# Substitutions in an antibody Fv against cytochrome b-c1 complex subunit 6

The target is mitochondrial cytochrome b-c1 complex subunit 6 from Saccharomycetales.

Target sequence: MREECEKSESCHGYVHHFQECVERVQKEQEEEDYAHKAYKEDCVEEFFHLQHCINDCVAPKLFYKLK

Starting Fv: VH: QVQLVQSGAEVKKPGSSVKVSCKASGGSDGYYSIGWVRQAPGQGLEWVGSVIVDLGITNYARKFQGRVTITADKSSNIAYMELTSLRFEDTAVYYCARNDLESPDGPPGHVTPALEVWGQGTTVTVSS VL: QSALTQPPSASGSPGQSVTISCTGTYNDIGRHNYVSWYQQHAGKVPKLMIFEVSKRPSGVPDRFSGSKSGNTASLTVSGLQAEDEADYYCSSLSSGIISFVFGGGTKLTVL

A model of the two together, with the target as the first chain:
């Protein structure tokens, strides 16, 4: 079920958006002065949007199986 | 009811490696993360890293970067933490914890990063 | 380290209130509302008491409350009881993909 939702039209874009954020943050963390930066990017919003999409997609399929 | 069961205690020599497992059972069929937290004797809690189980995406505390590898087998619901080049100061209890909690105030499927469910802990002792 | 700063100890008498502080930075406590508090009795696993700054999981009594202002979060334990004697840790979401930091812990003694 989760795999189907990851590939769905509604959630596939969120997977890529989150992966792009991961790449940006990983590159930022390699900067020499990273520890002293005043602002440091995170992927909190990207992850929660993705997780919300997957959970919404899985919830109807799980509920159907329980009936 | 999510339950997390960890592998047993380990005694290791300096310079070796340890791999601790964490098996999840029960819980929802949505995405979740497994976080690893350690506690040295008489010390506080220290975040080691985490993995988003279905994506295999990891995030490590800077202190452990290069020495820790966190993995997950989504088909078996087992997560692993491997720590290499062990030192005496790595002696600790290592906990796994589910690091997403469904928020009661949000829409269905809304989660928040909080460690509600903890494994029993795995004692790793580094001794010569 | 980017660890959150807590007082090492706190105390109060039964029935009183105690507040434990947790100070971080803009990149953790300051910009996000993902502060949690954990209670740990000696020899036990930690237990989640507060999440999202001020929310209680089911089964946690309302005498445990949380708040934050700027880069400092606070846990208030009112109506102190003997069983509240434990170590208390704050944690916050931090910079990174989805990263966390913990405070150093506060030993709460009920006198």
């Amino acid at each position: 079920m989760r795999e189907e939702c990851e590939k769905s039209e509604s959630c596939h874009g969120y997977v890529h958006h989150f992966q792009e954020c991961v790449e940006r943050v990983q590159k930022e963390q390699e900067e020499e002065d990273y520890a002293h930066k005043a602002y440091k990017e995170d992927c909190v919003e990207e992850f929660f949007h993705l997780q919300h999409c997957i959970n919404d997609c899985v919830a109807p399929k799980l509920f159907y199986k329980l009936k | 009811q999510v339950q997390l069961v960890q592998s047993g205690a380990e005694v290791k020599k300096p310079g070796s490696s340890v791999k601790v497992s964490c098996k999840a059972s029960g819980g929802s069929d949505g995405y979740y993360s497994i976080g690893w937290v350690r506690q040295a004797p008489g010390q506080g809690l220290e975040w080691v890293g985490s993995v988003i189980v279905d994506l295999g995406i990891t995030n490590y505390a800077r202190k452990f970067q290069g020495r820790v590898t966190i993995t997950a087998d989504k088909s078996s619901n087992i997560a692993y933490m491997e720590l290499t080049s062990l030192r005496f100061e790595d002696t600790a209890v290592y906990y796994c914890a589910r690091n997403d909690l469904e928020s009661p105030d949000g829409p269905p499927g809304h989660v928040t990063p909080a460690l509600e469910v903890w494994g029993q802990g795995t004692t790793v002792t580094v001794s010569s | 380290q980017s660890a959150l700063t807590q007082p090492p100890s706190a105390s109060g008498s039964p029935g009183q209130s105690v507040t434990i502080s947790c100070t971080g930075t803009y990149n953790d406590i300051g910009r996000h509302n993902y502060v949690s508090w954990y209670q740990q009795h000696a020899g036990k696993v930690p237990k989640l008491m507060i999440f999202e700054v001020s929310k209680r999981p089911s089964g946690v009594p309302d005498r445990f409350s949380g708040s934050k202002s700027g880069n400092t979060a606070s846990l208030t334990v009112s109506g102190l009881q003997a069983e509240d004697e434990a170590d208390y840790y704050c944690s916050s979401l931090s910079s990174g993909i989805i990263s966390f930091v913990f405070g150093g812990g506060t030993k709460l003694t009920v006198l």

Every structure here is predicted, and every binding outcome is inferred from those structures without measurement. Numbering is sequential along each chain. H: and L: mark the heavy and light chains, and unprefixed residues belong to the target.

The starting heavy chain lies across the target's helices, with H:Tyr31 against Arg2, Glu6, Leu50 and Ile54, and CDR-H2 covering Phe18. CDR-L1 holds the loop around Lys40, while CDR-L3 reaches Val22, Val44 and Phe47. Each round alters the incumbent, the leading design at that point.

## Round 1: H:L55M, L:N27H, L:G96R

Our model suggests that these substitutions hinder recognition. The variant cannot be placed reliably. In the incumbent, H:Leu55 covers Phe18, L:Asn27 hydrogen-bonds to the Ala38 and Lys40 backbone, and L:Gly96 skims Val25 and Cys43. Arginine may crowd that spot, but no substitution is isolated.

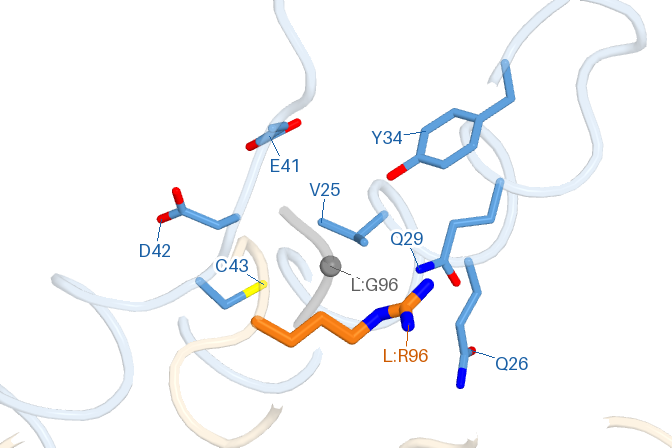
L:G96R overlaid on the earlier pose near Val25, Gln29 and Asp42, with the old side chain gray, the new orange and target residues blue. Here and below, any dashes link polar atoms that lie close in one sampled model; the description keeps to bonds found in a majority of the models.

## Round 2: L:R31H, L:Y34L, L:I98D

Modelled with the target, this variant is seemingly a far weaker binder. No dependable pose emerges. Histidine probably cannot reproduce L:Arg31's salt bridge to Asp42, leucine shortens the side chain on Val44, and aspartate puts a charge where L:Ile98 met Phe47.

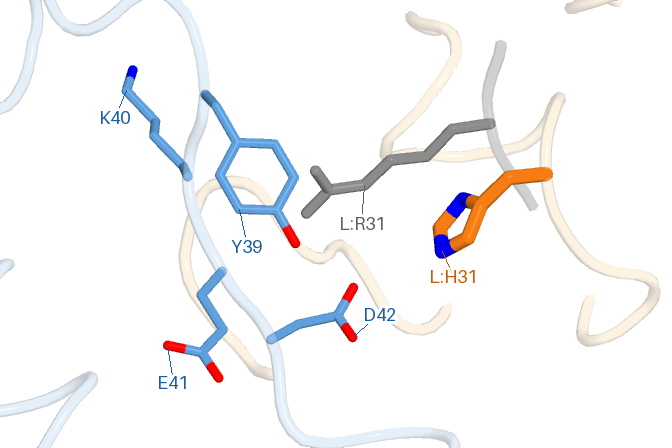
L:R31H beside Tyr39, Lys40 and Asp42.

## Round 3: H:G109I, L:S95Y

Introduced together, these substitutions are predicted to be neutral. H:Ile109 only grazes Asn55, losing glycine's backbone hydrogen bond. L:Tyr95 keeps serine's contact with Lys40 and adds the target's Tyr34. Gains and losses may cancel.

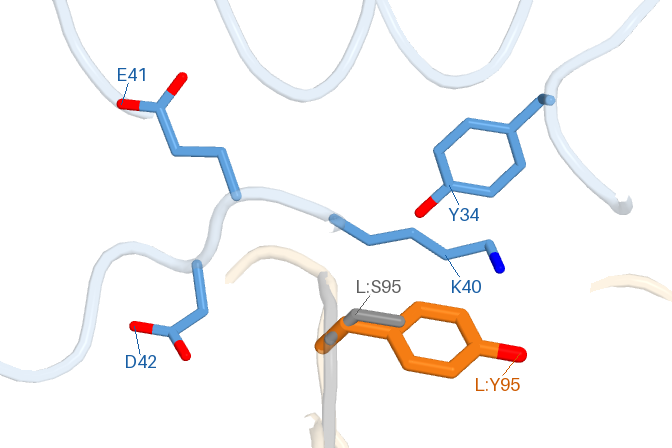
L:S95Y near the target's Tyr34 and Lys40.

## Round 4: H:P108D, H:G109L, L:R31E

Predicted affinity after these substitutions turns out lower. The binder repositions, and H:Leu109 trades the Asn55 bond for contact with Phe48 and His52. H:Asp108, like the proline, stays unengaged. L:Glu31 loses arginine's hold on Tyr39, Lys40 and Asp42, plausibly because Asp42 repels it.

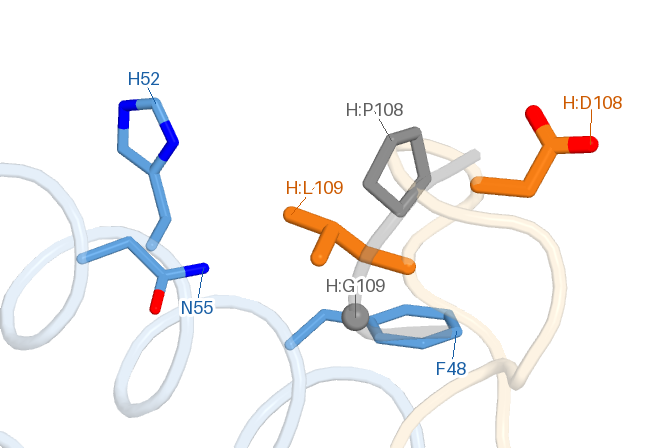
H:G109L and H:P108D with Phe48, His52 and Asn55, the old binder overlaid on the new pose.

## Round 5: L:R31K

The computed change in binding for L:R31K is negligible. Lysine gives up Tyr39 but preserves the Asp42 salt bridge and the hydrogen bond to the Lys40 backbone, suggesting that these polar contacts matter more. The incumbent stays.

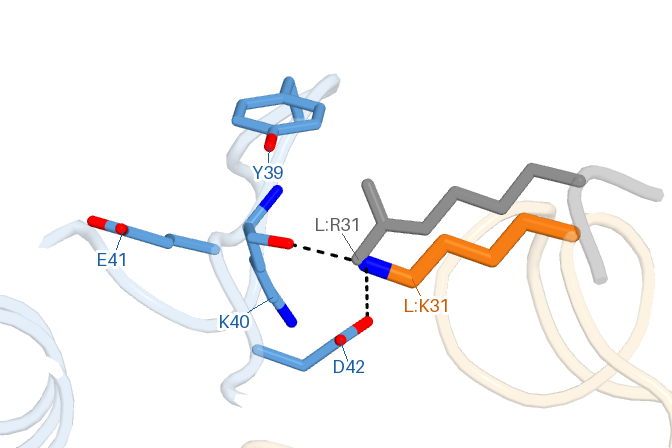
L:R31K beside Tyr39, Lys40 and Asp42.

## Round 6: H:D100K, L:G96S, L:I97T

Against the incumbent, modelled affinity is greatly diminished. The complex has no trustworthy arrangement. H:Asp100 had no lasting target contact, but L:Ile97 lay against Phe18, Val22, Val25 and Gln26. Smaller, polar threonine may suit that largely greasy patch poorly, although the other substitutions could contribute.

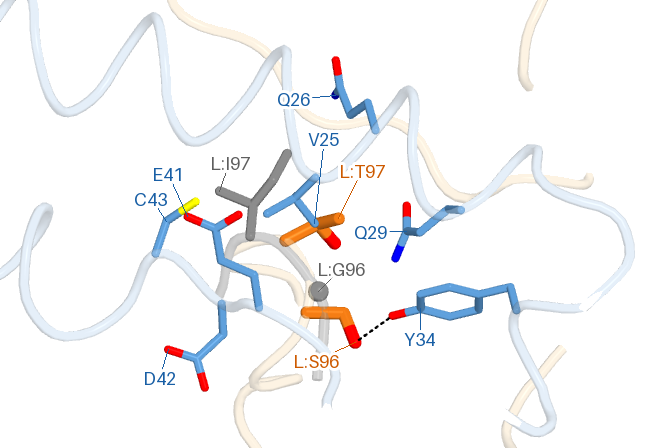
L:G96S and L:I97T near Val25, Gln26 and Cys43.

## Round 7: H:P113L

Our model suggests that H:P113L leaves recognition unaffected. Leucine reaches Phe48, which proline did not, but this hydrophobic contact appears insufficient to displace the incumbent.

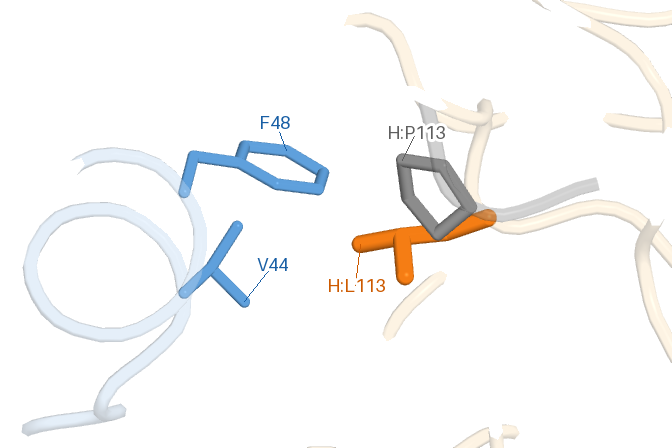
H:P113L near Val44 and Phe48.

## Round 8: H:G109D

The modelled H:G109D variant is seemingly a stronger binder and becomes the incumbent. Aspartate rests against Phe48 in place of glycine's bond to Asn55, and the binder settles differently. H:Leu55 gains Glu6, H:Ile57 gains Gln19, and H:Arg62 bonds to the Glu31 backbone, while L:Ile97 leaves Val22 and Val25. An acid beside phenylalanine hardly explains the gain, which may come from the repositioning.

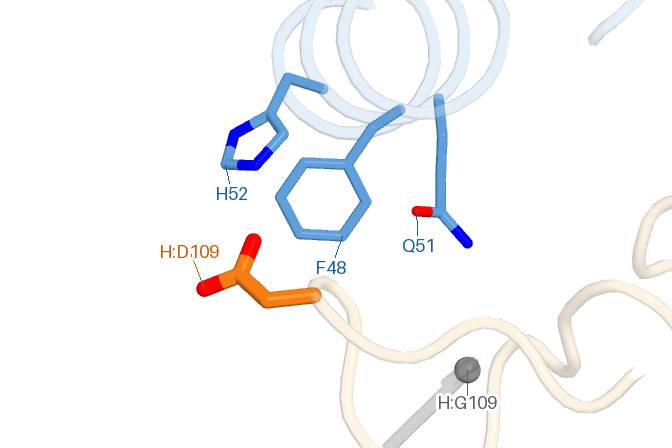
H:G109D with Phe48, Gln51 and His52, the old binder overlaid on the new pose.

## Round 9: L:R31Y

Introduced alone, L:R31Y is a predicted setback. Tyrosine merely brushes Asp42, forfeiting the salt bridge, the Lys40 backbone bond and the Tyr39 contact. This supports a need for positive charge here.

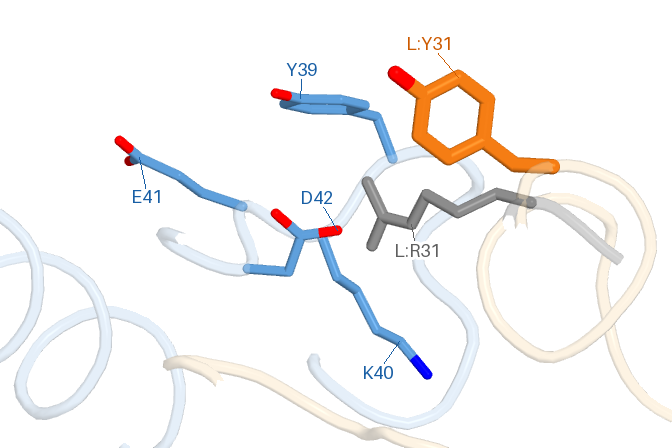
L:R31Y beside Tyr39, Lys40 and Asp42.

## Round 10: L:Y34W

Computed affinity following L:Y34W is essentially unchanged. The larger ring sits against Val44, which tyrosine by now only grazes, and L:Gly96 gains a backbone bond to Asp42. Neither brings a clear benefit, and the incumbent stays.

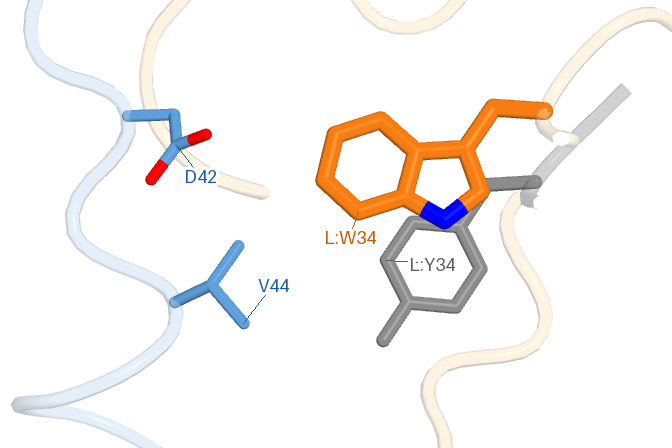
L:Y34W near Asp42 and Val44.

## Round 11: H:L55Y, L:R31S, L:G96E

The predicted change in binding is a large decrease. No credible pose remains to inspect. Serine cannot form the Asp42 salt bridge, glutamate at L:96 brings negative charge near that same aspartate, and tyrosine adds bulk where H:Leu55 met Glu6. Any of these could be responsible.

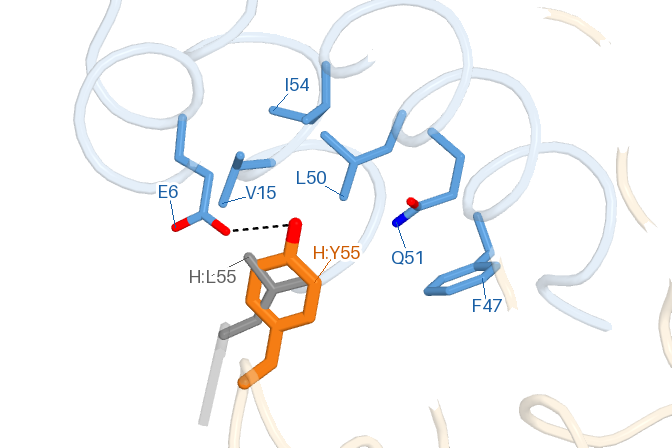
H:L55Y near Glu6, Val15 and Ile54.

## Round 12: H:I52L, H:P113F, L:R31K

Modelled affinity improves over the incumbent, and all three substitutions carry forward. H:Leu52 keeps Phe18, H:Phe113 newly reaches Val44, and L:Lys31 retains the Lys40 and Asp42 bonds. L:Ile97 also regains Val22. Lysine alone was neutral earlier, so the new aromatic contact is a plausible but unproven contributor.

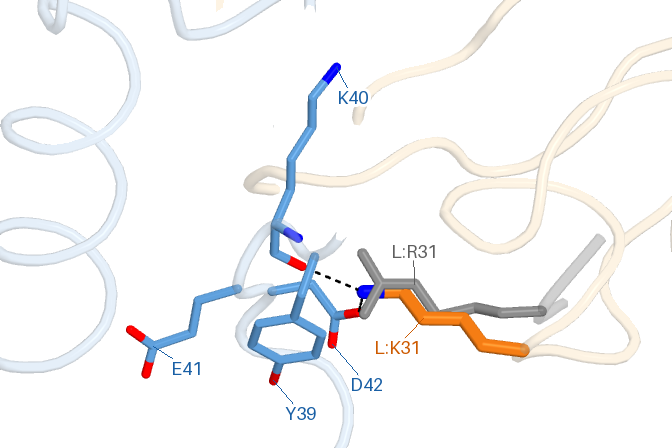
L:R31K with Tyr39, Lys40 and Asp42.

## Round 13: H:F113Y, L:I98L

Our model suggests that this pair enhances recognition, making it the incumbent. H:Tyr113 keeps the ring on Val44, and neither isoleucine nor leucine at L:98 engages the target persistently. L:Ile97 gains Cys43 and a backbone hydrogen bond to Gln29, so the benefit may be indirect.

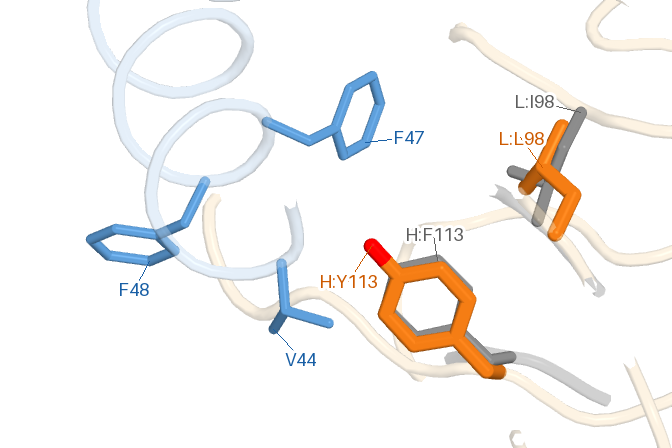
H:F113Y and L:I98L near Val44, Phe47 and Phe48.

## Round 14: H:Y31F, L:Y34R

This variant, as modelled, is seemingly a much weaker binder. H:Phe31 retains Phe47 and Ile54 and adds Leu50 and Gln51, but loses tyrosine's hydrogen bond to Glu6. L:Arg34 exchanges a slight Val44 contact for a salt bridge to Asp42. Elsewhere, H:Leu55 leaves Phe18 and H:Asp109 loses a bond to Asn55. The new contacts apparently cannot compensate.

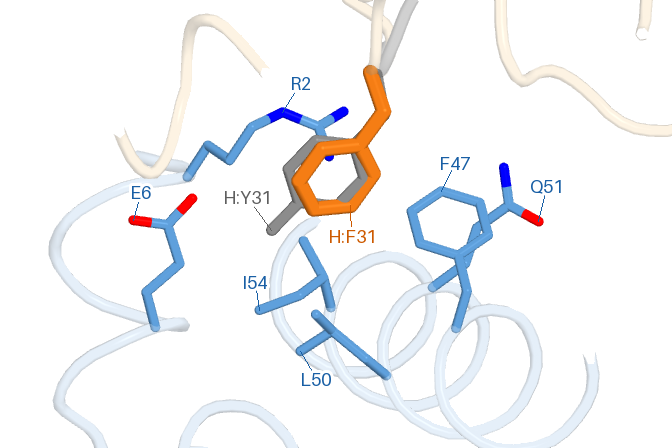
H:Y31F among Glu6, Phe47, Leu50 and Ile54.

## Round 15: H:Y113F, L:K31R, L:L93Y

Introduced together, these substitutions are a computed setback. H:Phe113 still meets Val44, L:Tyr93 meets it more fully than leucine did, and L:Arg31 adds Tyr39 to lysine's contacts. However, H:Val111 loses Gln51 and L:Ile97 its Gln29 bond. The local contacts alone do not explain the decline.

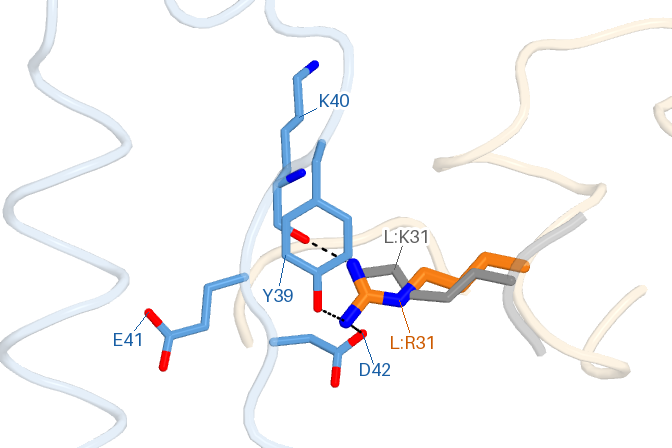
L:K31R beside Tyr39, Lys40 and Asp42.

## Round 16: H:G30Y, L:G96N

Predicted affinity following this pair turns out far lower. H:Tyr30, like glycine, scarcely reaches Arg2. L:Asn96 leans on Val22 and Val25 but loses glycine's backbone bond to Glu41, while H:Leu52 and H:Leu55 leave Phe18. A side chain at L:96 may disturb the fit, although it is never tested alone.

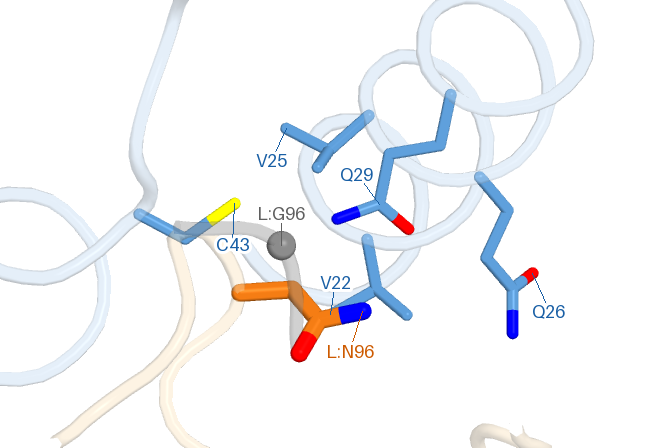
L:G96N near Val22, Val25 and Cys43, the old binder overlaid on the new pose.

## Round 17: H:Y31I, H:T58Y, L:L93F

The computed change in binding is a decrease. H:Ile31 keeps Phe47 but loses Glu6 and Ile54, again hinting that tyrosine's hydroxyl matters. H:Tyr58 preserves threonine's backbone bond to Gln26. L:Phe93 settles on Val44, while L:Ile97 loses its Gln29 bond, as it did with tyrosine at L:93.

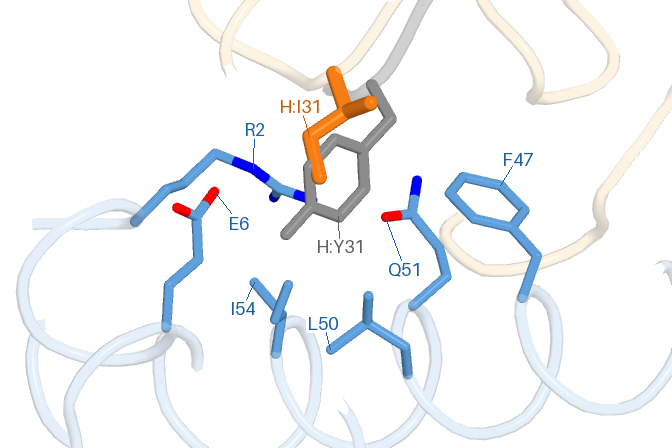
H:Y31I among Glu6, Phe47 and Ile54.

## Round 18: H:L101F, H:D109Q

Modelled affinity is retained, and the incumbent stays. H:Phe101 meets Phe47 as leucine did. H:Gln109 turns aspartate's unfavorable proximity to Asp56 into a hydrogen bond, but surrenders the bonds to His52 and Asn55, perhaps an even trade.

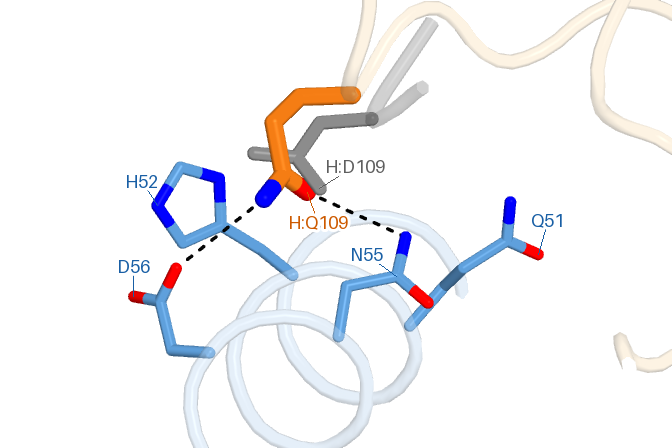
H:D109Q near His52, Asn55 and Asp56.

## The final design

The best design is the round 13 variant, carrying H:I52L, H:G109D, H:P113Y, L:R31K and L:I98L. It is predicted to bind far better than the start, with moderate confidence in its interface.

Final Fv: VH: QVQLVQSGAEVKKPGSSVKVSCKASGGSDGYYSIGWVRQAPGQGLEWVGSVLVDLGITNYARKFQGRVTITADKSSNIAYMELTSLRFEDTAVYYCARNDLESPDGPPDHVTYALEVWGQGTTVTVSS VL: QSALTQPPSASGSPGQSVTISCTGTYNDIGKHNYVSWYQQHAGKVPKLMIFEVSKRPSGVPDRFSGSKSGNTASLTVSGLQAEDEADYYCSSLSSGILSFVFGGGTKLTVL

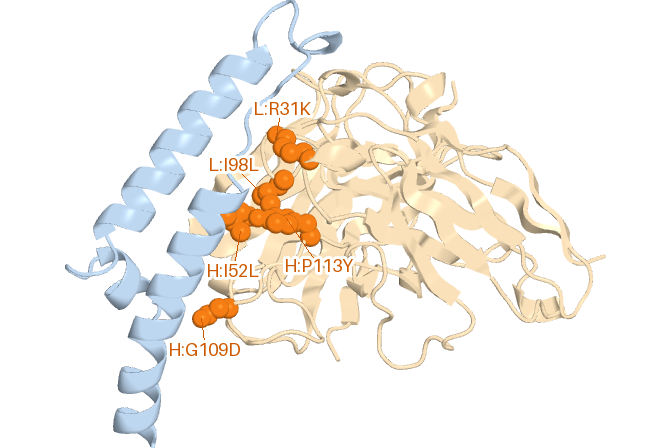
The final complex, with the target pale blue, the binder pale orange and side chains differing from the start as orange spheres.

## What this target wants

At the target's loop, the predictions favor lysine or arginine at L:31 for Asp42 and the Lys40 backbone, with L:Asn27 bonding to the backbone nearby.

On the helices, they favor aliphatic side chains at H:52, H:55 and H:57 over Phe18, and at L:97 against Val22 and Val25. Tyrosine suits H:31, reaching both Glu6 and the hydrophobic Phe47 and Ile54. The favored designs place an aromatic ring at H:113 on Val44 and aspartate at H:109 by His52 and Asn55, where glutamine also seems tolerated.

The predictions argue against neutral or acidic residues at L:31. More tentatively, since these substitutions came in combinations, they discourage replacing L:Gly96 or H:Tyr31, making L:97 polar, or putting a ring at L:93. Added contact alone often brings no predicted gain.